# Reading an antibody interface with the B5 domain of phenylalanine–tRNA ligase

The target is the B5 domain of the beta subunit of phenylalanine–tRNA ligase from Nitrobacter winogradskyi, the enzyme that loads phenylalanine onto its tRNA. The site is a largely helical surface, bordered by a strand and loops, where arginines sit among hydrophobic side chains.

Target sequence: PEDRVIDFPLSEIKRLAAIDVPLVEVRRILGHLGFMVAGSGPVVKVAIPTWRTDVQGKADLVEEIVRIVGVDKVPM

Starting antibody Fv: VH: EVKLEESGGGLVQPGGSMKLSCVASGFTSSFGFMNWVRQSPEKGLEWVAEIMIGDDDDVTYYAESVKGRFTISSDKSKRSVYLQMNNLRAEDTGIYFCSLTYNQLEYWGQGTLVTVSS VL: QAVVTQESALTTSPGETVTLTCRSSTGALTNALLANWVQEKPDHLFTGLIGGTSRRNPGVPARFSGSLIGDKAALTITGAQTDDEAIYFCALLQGTDWVFGGGTKLTVL

Here is the predicted structure of the unmutated complex.
């Protein structure tokens, strides 16, 4: 299968996890996880590594980011 | 094949300054992470600084022990990363390595020795 | 500030499987593990083995694998060889800082 690109609204992090993560930190986290992030607006493009078949959509990207930022920063 | 070569180390007095260089060859991507890591007998391996290199402005991160004294920078045209070290202290003594991370792949240079001593 | 803990030393024999672990002091509750593994041989010869927890560098033998086991990052050597005798460091991304463990000295007898 070909590499996949997801349109990722940065607002999804706040919507799903109720935390604010600056774009620079999203780029750093996803970059170290093997994703490629392009763009600097409110919606960025994220290329998914071919070996990450478990990442299918925006919610999975939020989960990856939250896992690195830490669950203690997510409001209950 | 990716190769990293550090240079610029040597002997310096406390309070002095020194600039380290790291040249990457065999690397074709314009995006990645370059890091400086130092090794000393007392502290083992210690991360010093990271620069995230991309199409836009580079973004930098520093260990607390070096903030305000060290500056990491890059020159993409020379495939080089630098570490400017000011107000050096004895505890900055160590072997300084650069490393490159791209697409989860991690490469290390051979290191350059920095000795801060009177 | 997080402390990253590794076994200080492990001994194995040629052909055996050995697993090295890497854990953050903050890890059990917030355990977001992004781990890199690097091998040190004399004299300060560092070779990147595993990035992003599980990705092997080109040229690294397949006997090396990286994974997460519970709240720890793990480096497994399946079928250890005498040439694998080295010090193995992990680094974990903790907040904005990379934090290295103290290294594991692996002896292969």
């Amino acid at each position: 299968p070909e590499d996949r690109v997801i349109d990722f609204p940065l607002s999804e992090i706040k919507r799903l996890a109720a935390i604010d993560v600056p774009l620079v930190e999203v780029r750093r986290i996803l970059g170290h996880l093997g994703f490629m992030v392009a763009g600097s607006g409110p919606v960025v493009k994220v290329a998914i590594p071919t070996w990450r078949t478990d990442v299918q959509g925006k919610a999975d990207l939020v989960e990856e980011i939250v896992r690195i930022v830490g669950v203690d920063k997510v409001p209950m | 094949e990716v190769k990293l070569e550090e240079s610029g180390g040597g002997l310096v007095q406390p309070g002095g300054s020194m600039k380290l260089s790291c040249v990457a060859s065999g690397f074709t991507s314009s995006f990645g992470f370059m890091n400086w890591v130092r090794q000393s007998p007392e502290k083992g391996l210690e991360w010093v600084a990271e620069i995230m290199i991309g199409d836009d402005d580079d973004v930098t991160y520093y260990a607390e022990s070096v903030k305000g004294r060290f500056t990491i920078s890059s020159d993409k045209s020379k495939r080089s990363v630098y570490l400017q070290m000011n107000n050096l202290r004895a505890e900055d003594t160590g072997i300084y390595f650069c490393s490159l991370t791209y697409n989860q792949l991690e490469y290390w240079g051979q290191g350059t020795l920095v000795t801060v001593s009177s | 500030q997080a402390v990253v803990t590794q076994e200080s030393a492990l001994t194995t024999s040629p052909g055996e499987t050995v697993t090295l672990t890497c854990r953050s002091s903050t890890g059990a509750l917030t355990n977001a593990l992004l781990a890199n593994w690097v091998q040190e041989k004399p004299d300060h010869l560092f070779t990147g083995l595993i990035g992003g927890t599980s990705r092997r560098n080109p040229g690294v033998p397949a006997r090396f694998s990286g994974s997460l086991i519970g709240d720890k990052a793990a480096l497994t050597i399946t079928g250890a060889q005498t040439d694998d005798e080295a010090i193995y460091f992990c680094a974990l991304l903790q907040g904005t800082d990379w934090v290295f463990g103290g290294g594991t000295k692996l002896t292969v007898l």

Every structure and outcome here is computed, and none comes from a binding experiment.

Numbering runs sequentially along each chain, without an antibody numbering scheme. Binder residues carry the label VH or VL, and all others belong to the target. Each step mutates the parent, meaning the best design so far.

At the start, VH E50 forms a salt bridge with target R28 and a hydrogen bond to H32, one helical turn away. VH F33, VL L34 and VL W98 gather around that same histidine.

## 1. VH F31R/N103G and VL A32T/L93N

VH F31 in CDR-H1 rests on target M36, and VL A32 in CDR-L1 on R67. In the third loops, VH N103 grazes G34 and W51, while VL L93 grazes R28 and I68. Do these mutations improve binding, or are they a liability?

Result: They are predicted to be a severe liability, and the parent stays.

No reliable bound arrangement emerges. Making two hydrophobic side chains polar may cost packing, but no single mutation can be blamed.

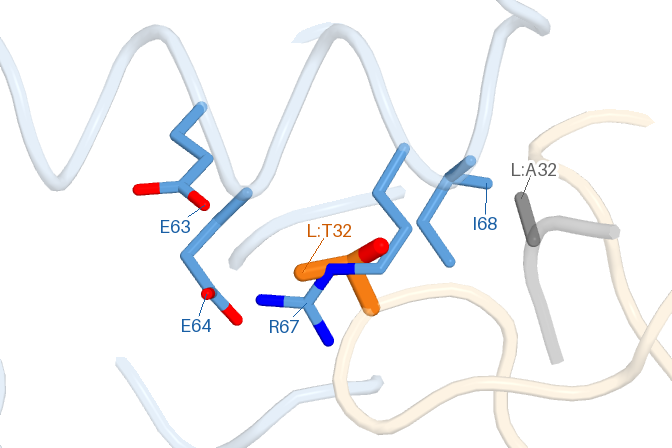
VL A32T, laid onto the parent's pose, with the old side chain gray, the new one orange and target E63, E64, R67 and I68 blue. Each close-up shows one of several predicted models, with close polar atoms joined by dashes; a bond that most other predictions lack is treated as absent in the text.

## 2. VH F33I

VH F33 in CDR-H1 lies across target R28, G31 and H32. If we can afford only variants that improve binding, does isoleucine qualify?

Result: It doesn't; predicted binding goes down, so we keep the parent.

Isoleucine retains G31 and H32 but loses R28. The pose shifts, and VH Y61 in the framework gives up its hydrogen bond and packing with target E25. A flat ring probably spans this stretch of helix better than a shorter, branched side chain.

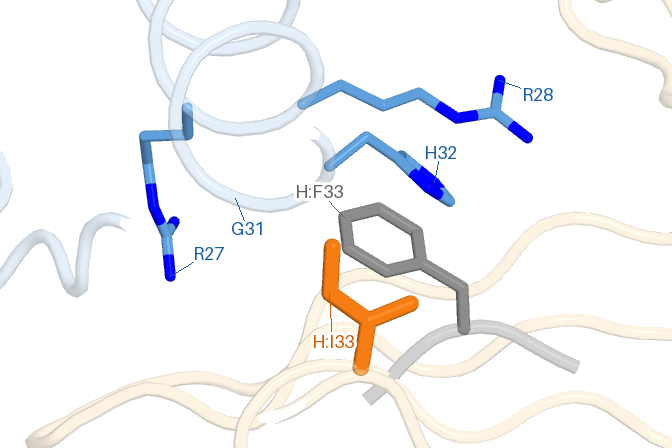
VH F33I beside target R27, R28, G31 and H32.

## 3. VH F31L and VL T30L/L34Y/L93E

VH F31 contacts target M36. In CDR-L1, VL T30 skims R67, and VL L34 nestles against target H32, L33 and I68. VL L93 lightly touches R28 and I68. How would you characterise the outcome?

Result: Impaired binding is predicted, and the parent stands.

The variant cannot be placed with confidence. Tyrosine may crowd the hydrophobic patch, or glutamate may bury a charge beside it, but the four effects cannot be separated.

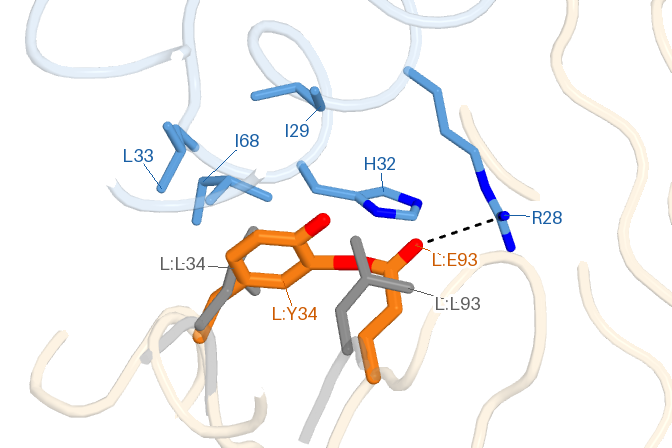
VL L34Y/L93E with target R28, I29, H32, L33 and I68.

## 4. VL L29I

VL L29 in CDR-L1 has no lasting contact with the target. What is the likely effect of swapping it for its isomer?

Result: Likely no real change in predicted binding, and the mutation is not kept.

Isoleucine makes no steady contact either. A conservative swap away from the interface presumably leaves the binding surface much as it is.

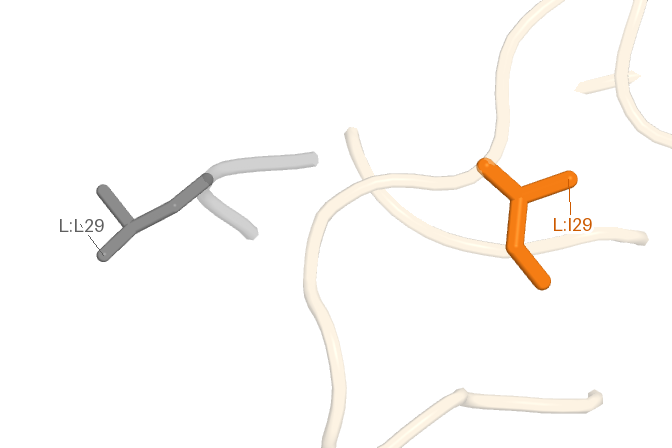
VL L29I, with the parent laid onto the new pose and no target residue near enough to draw.

## 5. VH Y102H

VH Y102 in CDR-H3 also lacks a steady target contact. With histidine there, how well does the antibody bind?

Result: Probably better than before, by the prediction. This becomes the parent.

The histidine makes no steady contact itself, but VH F31 now meets target G31, and VH N103 settles against W51. The benefit may be indirect, with the smaller ring letting nearby residues sit closer.

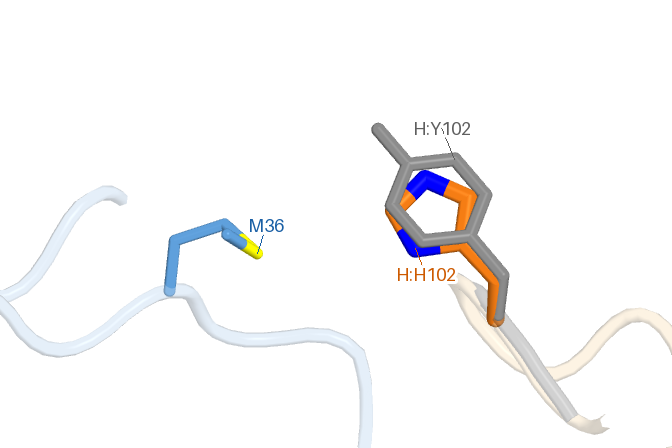
VH Y102H near target M36.

## 6. VH E50F/M52L and VL L93I/T96K

In CDR-H2, VH E50 bonds to target R28 and H32, while VH M52 lies against R27 and R28. In CDR-L3, VL L93 brushes R28 and I68, and VL T96 makes a backbone hydrogen bond to R28. Could you say whether these changes are favourable?

Result: No, they are predicted to be strongly unfavourable. The parent remains.

No dependable pose is found. Phenylalanine cannot replace the salt bridge, and lysine brings positive charge toward an arginine. Either could spoil the surroundings of R28, though neither is tested alone.

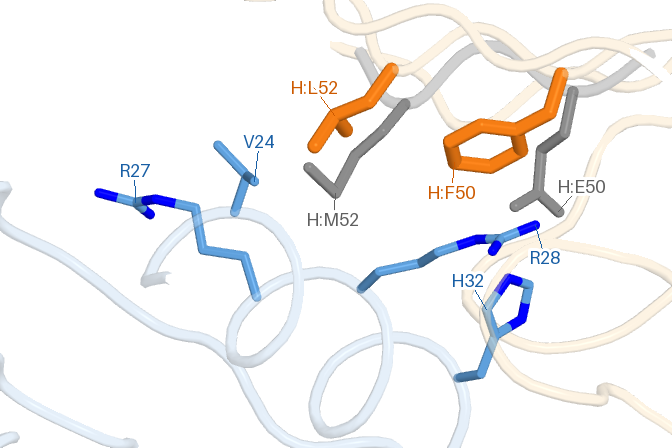
VH E50F/M52L, laid onto the parent's pose, with target V24, R27, R28 and H32.

## 7. VL N31T

VL N31 in CDR-L1 only just reaches target R67. Does threonine improve binding, or is it a liability?

Result: It is a predicted liability, and the parent is unchanged.

Threonine touches R67 just as faintly, while the contacts of VH F31 with G31 and VH N103 with W51 disappear. The local contacts do not explain this distant loss.

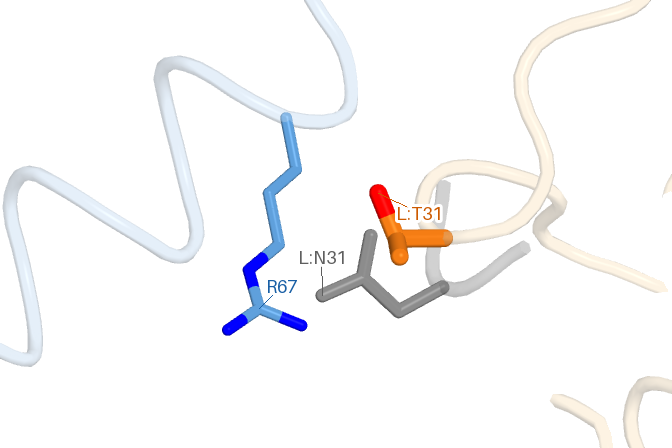
VL N31T next to target R67.

## 8. VH F33W

We return to VH F33, whose ring covers target R28, G31 and H32. If only improvements earn a place, does tryptophan qualify?

Result: It doesn't; computed binding falls sharply, and phenylalanine stays.

The complex has no convincing pose. Since isoleucine also fares worse, the position seems to need a particular size and shape, and the double ring is probably too large.

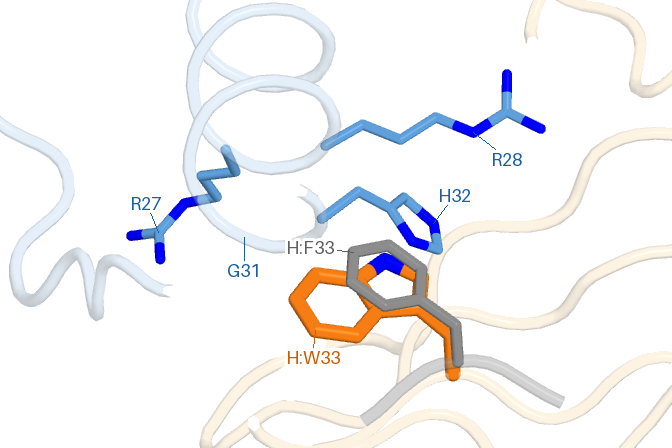
VH F33W with target R27, R28, G31 and H32.

## 9. VH Q104A and VL L34I

VH Q104 in CDR-H3 hydrogen-bonds to W51 and to the backbone of target H32 and L33, and it presses against target L33 and G34. VL L34 contacts target H32 and L33. How would you characterise this pair?

Result: Improved binding is predicted, and both mutations enter the parent.

Alanine gives up those hydrogen bonds and rests on W51, while VL I34 keeps the leucine's contacts and adds I68. VH T101 gains H32, although VH F31 loses G31 and VH N103 loses W51. Better nonpolar fit may outweigh the lost bonds, but the credit belongs to the pair.

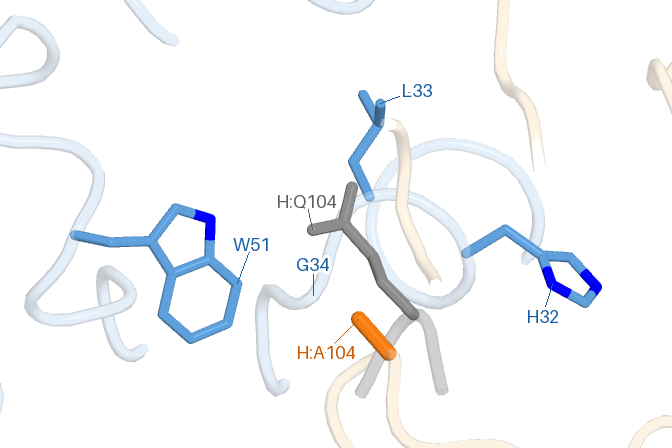
VH Q104A with target H32, L33, G34 and W51.

## 10. VL I34E

VL I34 now sits against target H32, L33 and I68. What is the likely effect of glutamate here?

Result: Likely a large loss in modelled binding, so isoleucine is retained.

No trustworthy pose remains. A carboxylate would have to shed water to lie against leucine and isoleucine, probably with little in return.

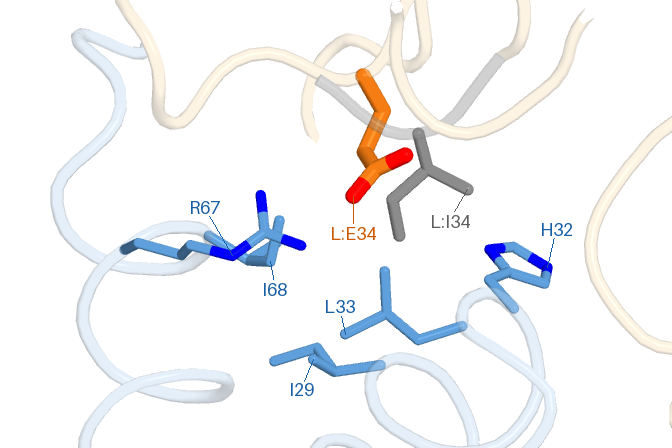
VL I34E among target I29, H32, L33, R67 and I68.

## 11. VL G52K

VL G52 in CDR-L2 makes glancing contact with target H32 and L33. After a change to lysine, how well does the antibody bind?

Result: It is expected to bind far less well, and the parent holds.

The prediction settles on no clear complex. A long, charged side chain may simply have no room where glycine approaches the helix.

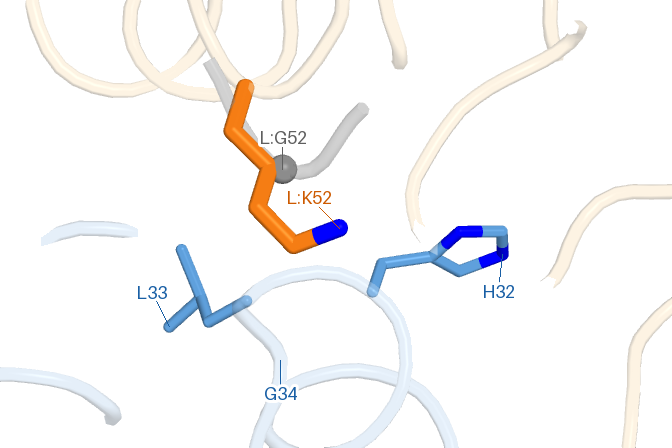
VL G52K beside target H32, L33 and G34.

## 12. VH N103R

VH N103 in CDR-H3 hovers at the edge of target G34, M36 and W51. Would you call arginine a favourable change?

Result: Yes, it is favourable in the prediction and joins the parent.

Arginine forms a salt bridge with target D3, hydrogen-bonds to the backbone of G34 and lies along M36. Its length probably lets the stem pack while the charged tip reaches an acidic partner.

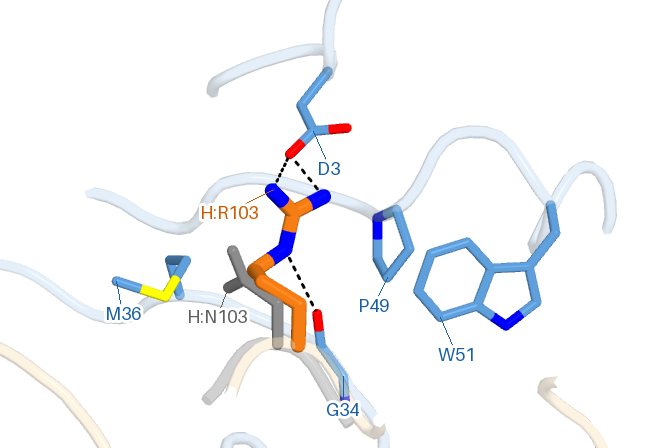
VH N103R with target D3, G34, M36, P49 and W51.

## 13. VH R103F and VL L29Y

VH R103 engages target D3, G34 and M36, whereas VL L29 has no steady partner. Do two aromatic replacements improve binding, or are they a liability?

Result: They are a computed liability, and neither is kept.

Phenylalanine holds on to M36 but loses the salt bridge and hydrogen bond. VH H102 also loses a contact it has with M36 in the parent, and VL Y29 finds no steady partner. The missing polar bonds are the likeliest cause, although the tyrosine could contribute.

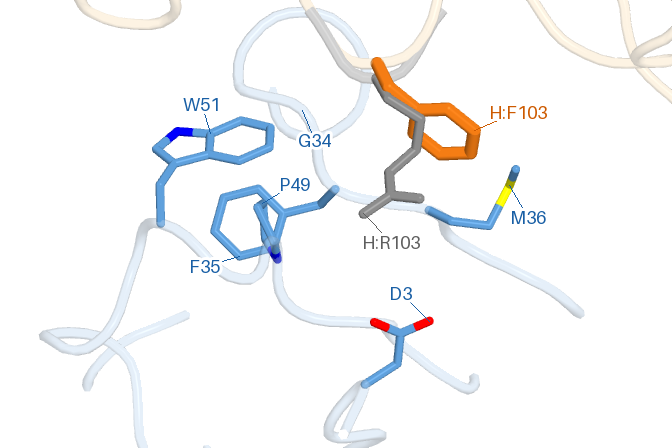
VH R103F with target D3, G34, F35, M36, P49 and W51.

## 14. VL T96I

VL T96 in CDR-L3 makes a backbone hydrogen bond to target R28. On a budget that covers only gains, does isoleucine qualify?

Result: It doesn't; predicted binding is flat, and the parent stays.

The same bond persists with isoleucine, which suggests that it depends little on this side chain.

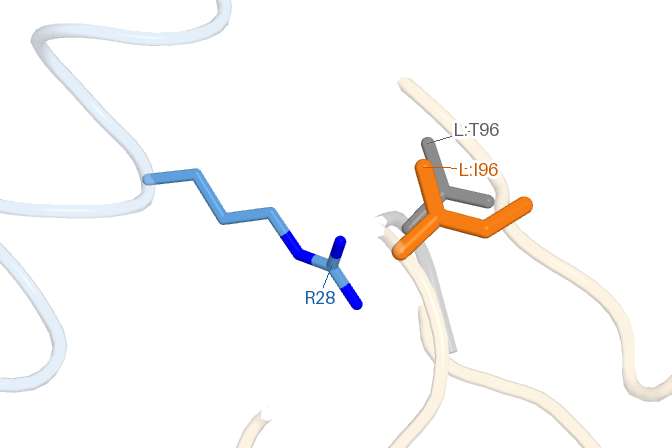
VL T96I beside target R28.

## 15. VH T101L and VL L93H

VH T101 in CDR-H3 leans on target H32, while VL L93 skims R28. How would you characterise the effect of changing both?

Result: Impaired binding is expected, so both are set aside.

Both new side chains touch H32, and VH F31 regains G31, but VL I34 loses the contact it has with target I29 in the parent. Extra bulk around H32 may disturb the existing fit, and either mutation could be responsible.

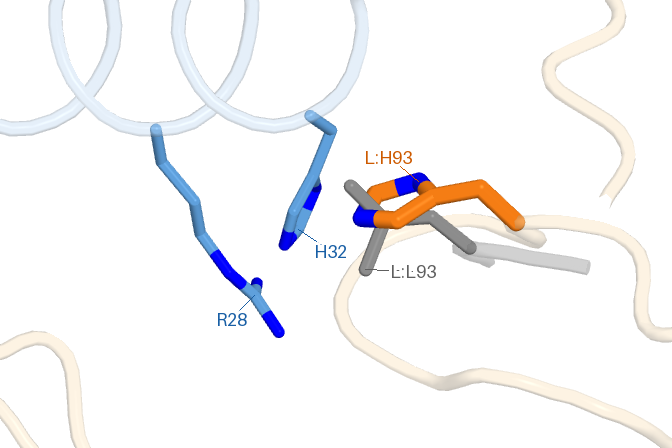
VL L93H with target R28 and H32.

## 16. VH L105E and VL N31T/L33F/T96I

VH L105 in CDR-H3 has no steady target contact. In CDR-L1, VL N31 by now makes a backbone hydrogen bond to R67, and VL L33 grazes R67 and I68. VL T96 has its backbone bond to R28. What is the likely effect of all four mutations?

Result: Likely a gain in predicted binding, and all four are carried forward.

VL T31 and VL I96 preserve their backbone bonds, and VL F33 adds one to R67. VL G95 gains a backbone bond to R28, VL L93 closes against H32, and VH E105 remains without a steady contact.

The VL loops may be seated better, but no mutation can claim the gain. Alone in earlier parents, VL N31T is predicted to be harmful and VL T96I neutral, so either context matters or the other mutations compensate.

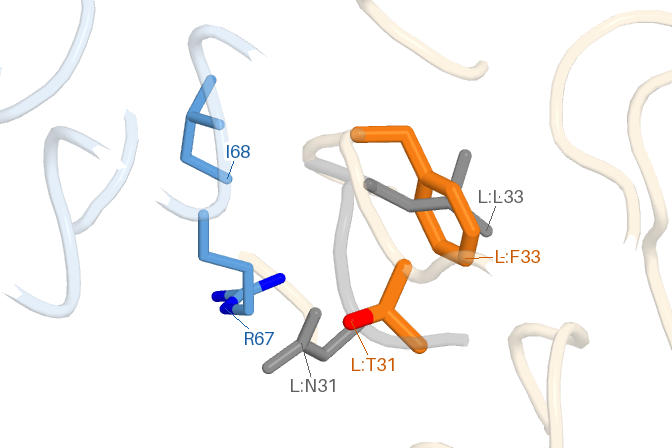
VL N31T/L33F with target R67 and I68.

## The resulting design

The best design comes from step 16 and carries VH Y102H/N103R/Q104A/L105E and VL N31T/L33F/L34I/T96I. It is predicted to bind far better than the start, with a confidently modelled interface.

Final sequence: VH: EVKLEESGGGLVQPGGSMKLSCVASGFTSSFGFMNWVRQSPEKGLEWVAEIMIGDDDDVTYYAESVKGRFTISSDKSKRSVYLQMNNLRAEDTGIYFCSLTHRAEEYWGQGTLVTVSS VL: QAVVTQESALTTSPGETVTLTCRSSTGALTTAFIANWVQEKPDHLFTGLIGGTSRRNPGVPARFSGSLIGDKAALTITGAQTDDEAIYFCALLQGIDWVFGGGTKLTVL

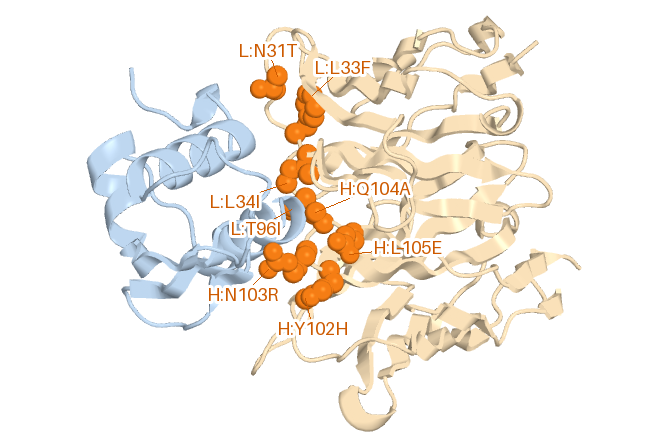
The whole final complex, with the target pale blue, the binder pale orange and side chains that differ from the start as orange spheres.

## What this target wants from a binder

The predictions favour an interface centred on target R28 and H32. The acidic VH E50 bonds to both, and VH F33 covers both, with phenylalanine preferred to isoleucine or tryptophan. VH M52 and VH Y61 flank R28, while VL L93 and VL W98 enclose H32, though none of these four is tested alone.

Beside this core, the predictions favour an aliphatic residue such as VL I34 against target I29, L33 and I68, and the long, positive VH R103 reaching past M36 to D3. Backbone hydrogen bonds link CDR-L1 to R67 and CDR-L3 to R28. The small VH A104 does well in company with VL I34, and VH H102 is preferred to tyrosine.

They argue against a negative charge at VL position 34, a lysine in place of VL G52, and any combination like the one that strips R28 of its acidic partner. Added bulk around H32 also calls for caution, because a new contact there need not mean better predicted binding.